User: How can a small helical protein grip a surface where greasy side chains sit among hydroxyls and charges, and pay for the water it displaces? The target is an anti-sigma factor antagonist from Bacillota.

Target sequence: MSLDIEIKFNEKENTWVISPIGEIDIYTSPKIKEILFESLEEKNSNILIDGEKLDYIDSTGLGVLISILKKVRESENHITIINLKSNIRKLFDITGLDKVFIIEE

Starting minibinder, 71 residues: GKEPLIAEAKRLIENYKPSNDADVKWKVAVAQRDLKGILESGEPDEDLIIGTLEVILAFLNRAKIEYIKSQ

The two are predicted to dock like this:
Amino acid sequence: MSLDIEIKFNEKENTWVISPIGEIDIYTSPKIKEILFESLEEKNSNILIDGEKLDYIDSTGLGVLISILKKVRESENHITIINLKSNIRKLFDITGLDKVFIIEE
Amino acid sequence: GKEPLIAEAKRLIENYKPSNDADVKWKVAVAQRDLKGILESGEPDEDLIIGTLEVILAFLNRAKIEYIKSQ
């Protein structure tokens, strides 16, 4: 039930780079939701999520990602997700979310 | 609102519980666990609840397709 988030803006790519560390669940999802939406309010851009240190995500966390995706699409932006662990990548596959996020490994 | 999504998720879970297909059983079990978690959380953010329910329904709709194919 622990989540830390490293965030930076990549000026060359006009992209927020978000690196969650730990677990995204019902207890931590409000934290990452707030950071993602506040980042877009600061700079309306693409988002890259680096999943290298993301240990766990459930339906609540995936729901946050859907919410932010809807927001970025209002501005023709997209969300790319990289370095997902295999068990987490499977959650995107079985929900069909791999068809709406750009997932790279 | 969230109420129609909750009702649909409960209905789908009950329809699939008899399946012997391991993948269907797993998807239904995950959906049931997550539905219980969000309903018991006391979470005040309705948009977060709705987003979570949409994911749960995606799990259940994938299980529905597999269940129909297995019949």

Reply: It has to match both shape and polarity. All structures and binding effects here are computed, not measured.

User: Binder I38, in helix 2, grazes target I26 and T60. Would I38Y outcompete the starting design?

Reply: No, it is predicted to lose. The variant has no reliable pose; possibly the aromatic ring is too bulky here. The start remains the working design.

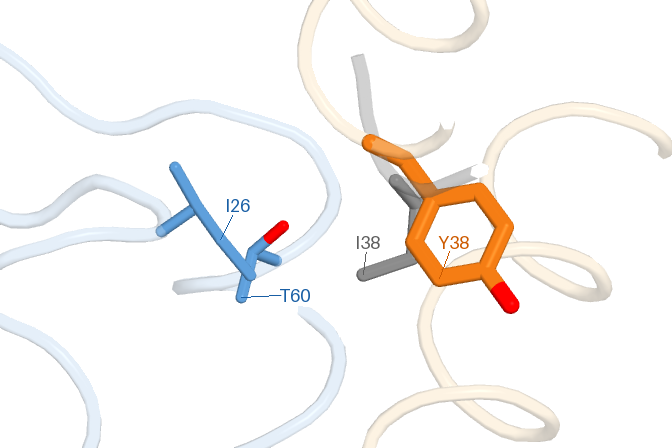
I38Y near target I26 and T60, with the old side chain gray, the new one orange and target residues blue. Throughout, dashed lines are the polar contacts of just the one model drawn; the text follows the consensus of the predictions, so the two can differ.

User: Binder S41, also in helix 2, rests against target I26. Is binding lost with I38K+S41P?

Reply: Yes, predicted binding declines, and the pose is uncertain. Lysine may bury a charge and proline may distort the helix, but their effects cannot be separated.

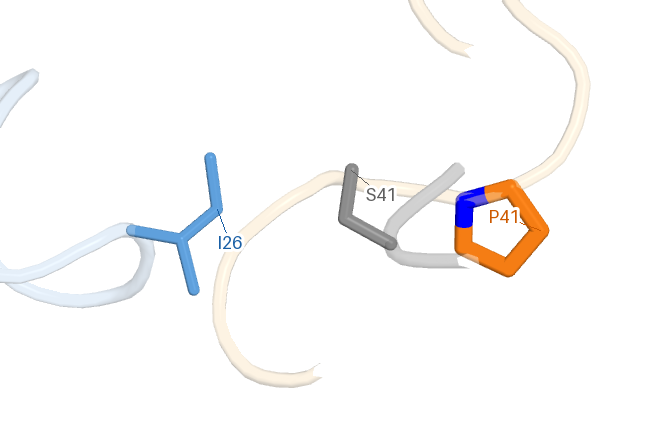
S41P, overlaid on the earlier pose, near target I26.

User: Binder loop residue E43 brushes target P30, and I56 in helix 3 brushes target S59. Which way does E43Q+I56M shift affinity?

Reply: Downward; predicted affinity drops. With no dependable placement for this design, the contacts cannot say why.

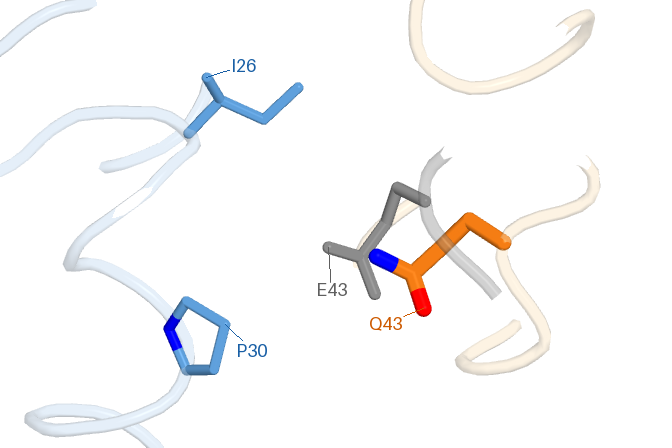
E43Q near target I26 and P30.

User: Binder K27, in helix 2, lies against target I94. Does K27Y undermine what the working design does well?

Reply: No, it builds on it, with a large predicted gain, and is carried forward. Tyrosine also meets I94, and its broad ring probably covers that hydrophobic side chain better than a flexible, charged lysine. The gain comes even though binder R62 loses its hydrogen bond to the target's D93 backbone.

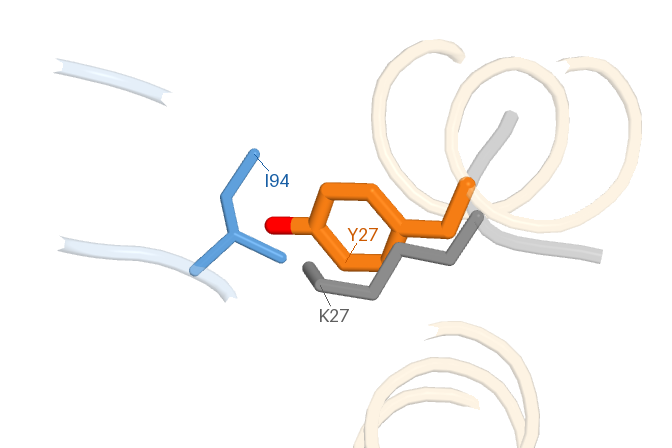
K27Y beside target I94.

User: What happens to affinity when S41A replaces the binder serine next to target I26?

Reply: Predicted affinity falls. Alanine touches target I26 and Y27, and binder R33 settles against target Y56, but binder A58 leaves target T95. Serine's hydroxyl may suit this spot, though the contacts give no clear explanation.

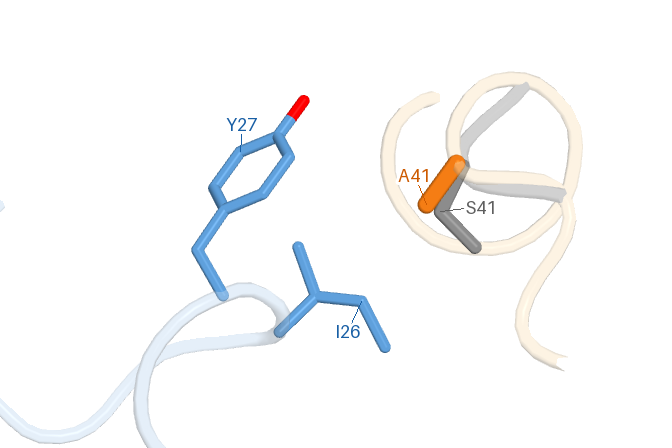
S41A beside target I26 and Y27.

User: Binder R33, in helix 2, hydrogen-bonds to target Y56. Would R33W outcompete the working design?

Reply: No, it is expected to lose. Tryptophan finds no stable partner, and binder W26 parts from target K90. Binder E54 gains a salt bridge to target K70 and R62 regains its backbone bond, but these apparently cannot replace arginine's long polar reach to Y56.

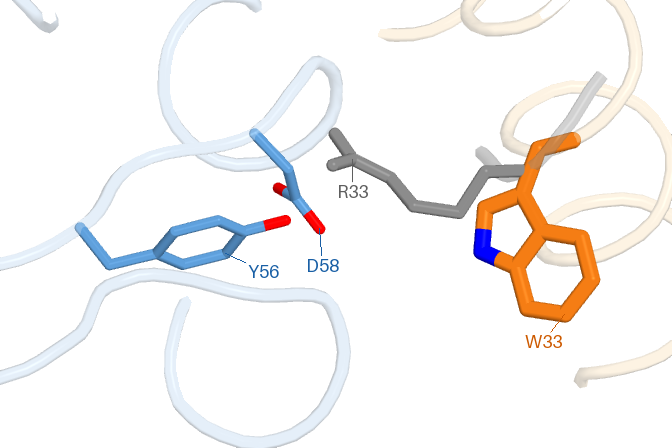
R33W near target Y56 and D58.

User: Is binding lost with I38M, at the binder position that skims target I26 and T60?

Reply: Yes, modelled binding declines sharply, leaving no trustworthy pose. Methionine is hydrophobic too, so alongside the tyrosine and lysine designs, this suggests that isoleucine's compact, branched shape matters.

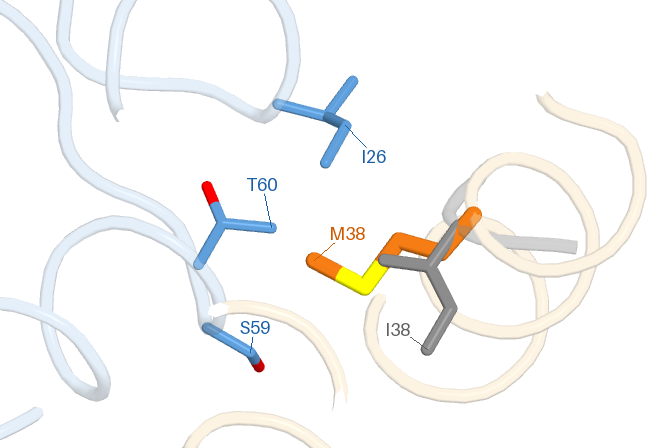
I38M, overlaid on the earlier pose, near target I26, S59 and T60.

User: Binder W26, in helix 2, contacts target K90, L91 and I94. Predict the direction in which W26E shifts affinity.

Reply: Upward; computed affinity rises, and W26E joins the working design. Glutamate forms a salt bridge with K90, while binder F59 reaches target L62 and binder R62 bonds to the D93 backbone again. Charge pairing may help, or removing the bulky ring may let the neighbors seat better.

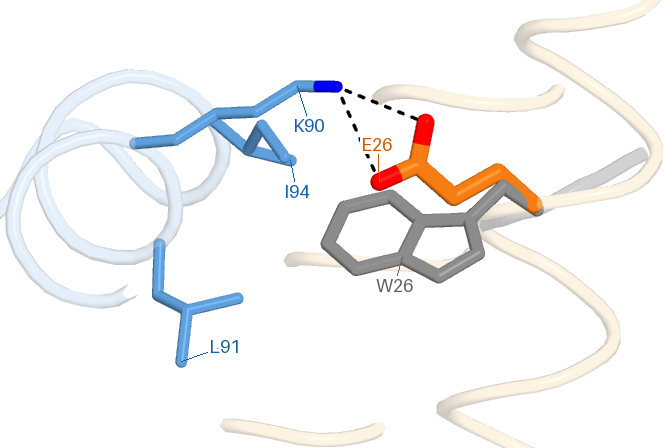
W26E near target K90, L91 and I94.

User: Binder R62, in helix 3, now hydrogen-bonds to the backbone of target D93 and I94 and leans on I94. Does R62L undermine the working design?

Reply: Yes, severely, in the prediction. Leucine only grazes target I94 and T95, while binder A58 loses target T95 and binder F59 loses target L91. A shorter, nonpolar side chain probably cannot span the gap or satisfy the backbone carbonyls there.

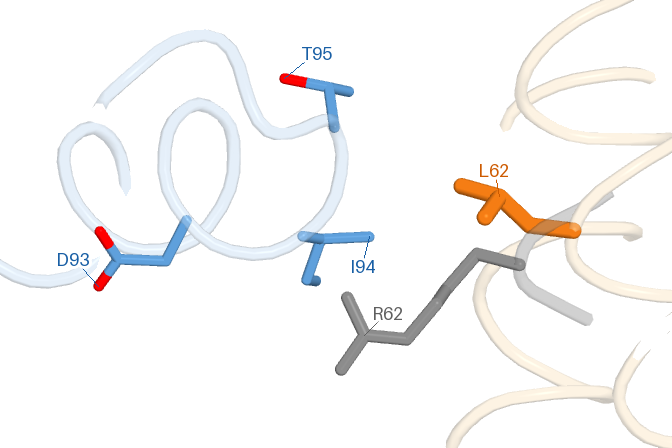
R62L near target D93, I94 and T95.

User: Binder E43 now rests on target I26, and T52 in helix 3 on target S59 and T60. What happens to affinity with E43F+T52N?

Reply: Predicted affinity falls steeply, and no convincing pose emerges. Asparagine may fit poorly in close quarters, or phenylalanine may disturb the loop; either could be responsible.

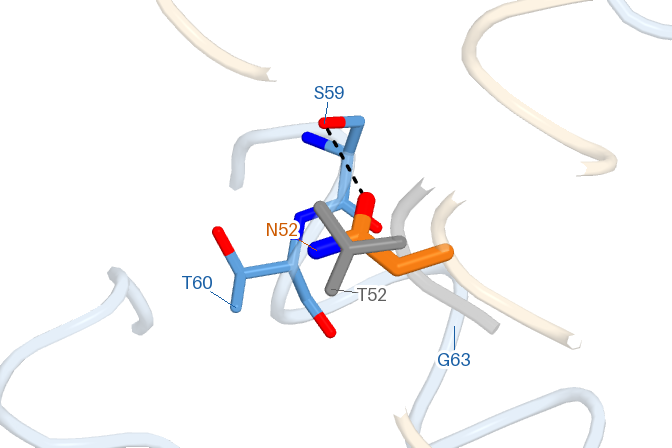
T52N near target S59, T60 and G63.

User: Binder G51, in helix 3, just reaches target G63. Would G51A outcompete the working design?

Reply: Plausibly not; they are predicted to be evenly matched, so glycine stays. The added methyl sits against G63, and binder L48 shifts from target P30 toward G63 and V64. Binder E43 loses target I26 and binder F59 loses target L62, so gains and losses may cancel.

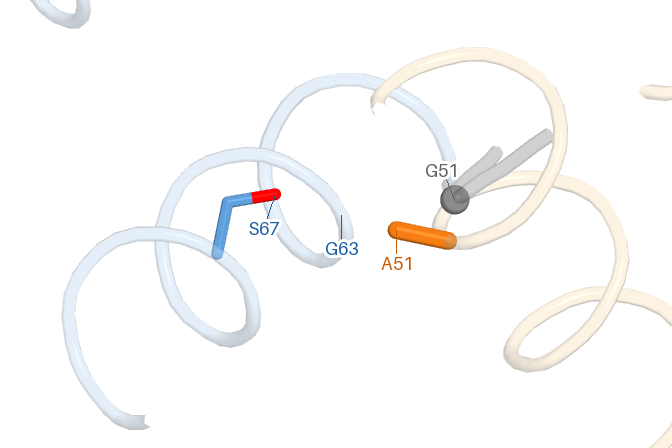
G51A near target G63 and S67.

User: Binder E26 pairs with target K90, and F59 in helix 3 nestles among target L62, L91, I94 and T95. Is binding lost with E26L+F59L?

Reply: Yes, predicted binding declines greatly. The salt bridge disappears and binder L59 keeps only I94 and T95, while binder A58 and R62 lose their packing on those residues. A greasy residue beside K90 and a less filled hydrophobic patch could both contribute.

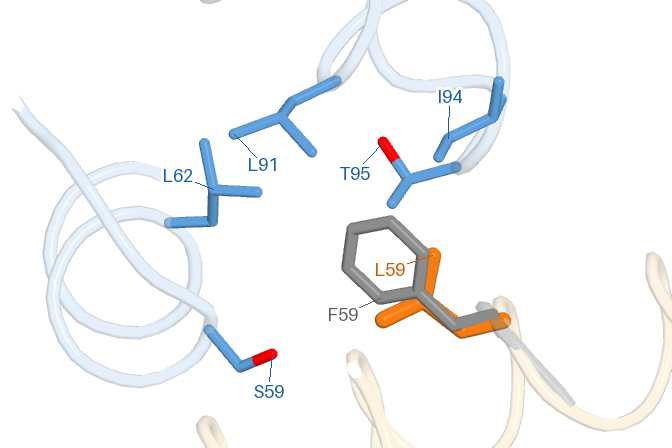
F59L among target S59, L62, L91, I94 and T95.

User: Binder V30, in helix 2, has no lasting target contact, while T52 presses on target S59 and T60. Which way does V30I+T52G shift affinity?

Reply: Upward in the prediction, and both mutations are kept. I30 lightly touches target L91, and G52 only skims S59 and T60. Binder D34, I38 and S41 gain packing on target D58, T60 and Y27, respectively, though R62 loses its backbone bonds. Removing threonine's bulk may let helix 2 approach more closely, but neither mutation can be credited alone.

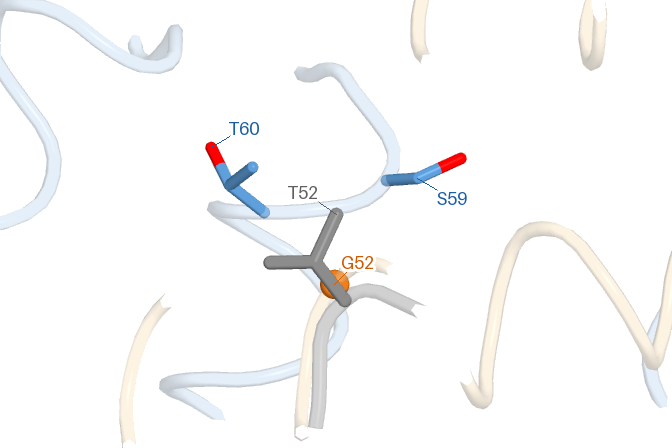
T52G beside target S59 and T60.

User: Binder N61, in helix 3, makes no consistent contact with the target. Does N61E undermine the working design?

Reply: No, it is predicted to keep pace, and is not adopted. Glutamate finds no partner either, which probably explains the indifference.

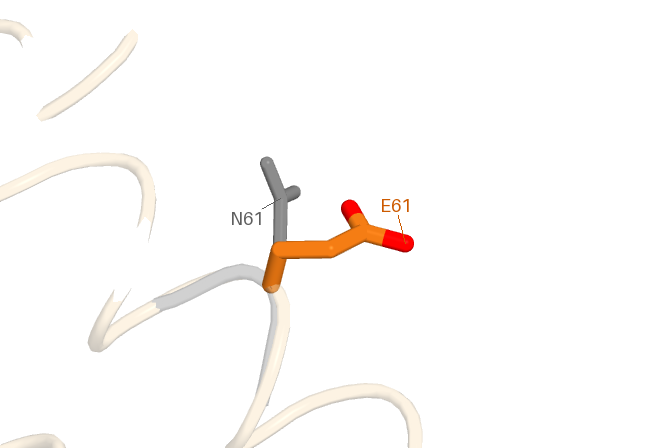
N61E, with no target residue close enough to draw.

User: Binder E26 still pairs with target K90, and D47 in helix 3 brushes target K33. What happens to affinity with E26K+D47Q?

Reply: Predicted affinity holds steady, and the working design is unchanged. Binder K26 has no stable contact, while Q47 still brushes K33. Unless D47Q compensates, the salt bridge is dispensable, suggesting that W26E helps mainly by removing tryptophan.

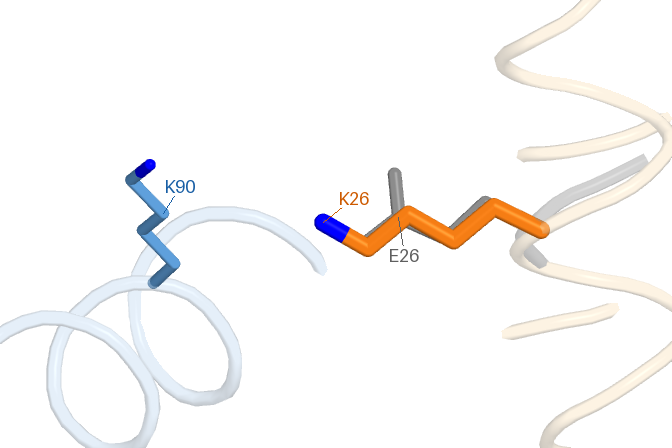
E26K near target K90.

User: Binder P4, in helix 1, has no regular target partner, while F59 contacts target L62, L91, I94 and T95. Would P4A+F59I outcompete the working design?

Reply: Plausibly not; their predicted binding is similar, so neither mutation is kept. A4 stays out of contact, and I59 retains only I94 and T95. Binder A58 loses T95, but I30 closes on target L91 and R62 regains its D93 bond, perhaps compensating. Since leucine at 59 keeps the same partners as isoleucine, those contacts alone do not explain the drop with E26L+F59L.

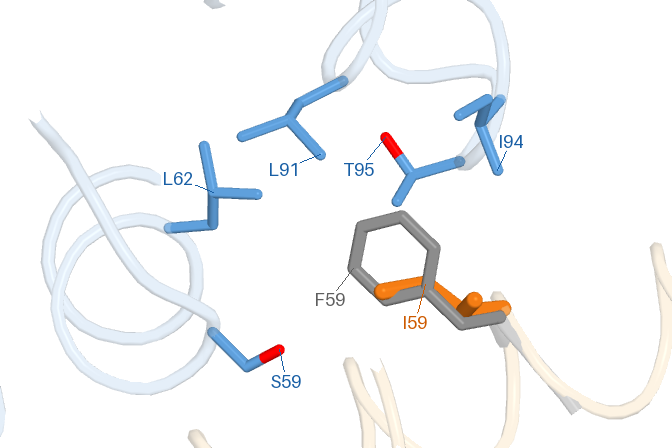
F59I among target S59, L62, L91, I94 and T95.

User: Which design ranks highest overall?

Reply: The one carrying W26E+K27Y+V30I+T52G. It is predicted to bind far better than the start, with a confidently modelled interface.

Its sequence: GKEPLIAEAKRLIENYKPSNDADVKEYVAIAQRDLKGILESGEPDEDLIIGGLEVILAFLNRAKIEYIKSQ

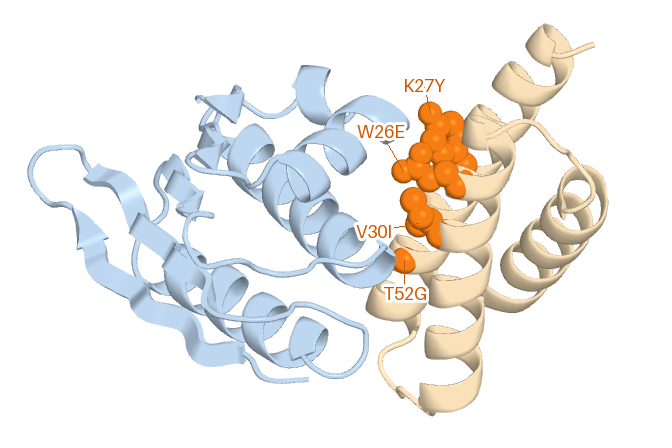
The final complex, with the target pale blue, the binder pale orange and side chains that differ from the start as orange spheres.

User: What does this target want from a binder?

Reply: The predictions favor a close fit by binder helices 2 and 3. The target's hydrophobic patch around I94 takes an aromatic residue at binder position 27, the clearest single gain, and a hydrophobic one at 59, where phenylalanine reaches furthest and isoleucine appears tolerated. Arginine is strongly preferred to leucine at 62, although its backbone bonds come and go.

Elsewhere on the binder, they favor long, polar R33, branched I38, small, polar S41, and I30 together with G52. Position 26 appears to accept either charge. The modelled interface also has binder D34 hydrogen-bonding to target S59, D45 pairing with target K33, and L48 and V55 supplying hydrophobic contact, though no mutation tests these.

The predictions argue against tryptophan at binder 26 or 33, tyrosine or methionine at 38, alanine at 41 and leucine at 62. They also disfavor I38K+S41P, E43Q+I56M, E43F+T52N and E26L+F59L, each judged only as a pair.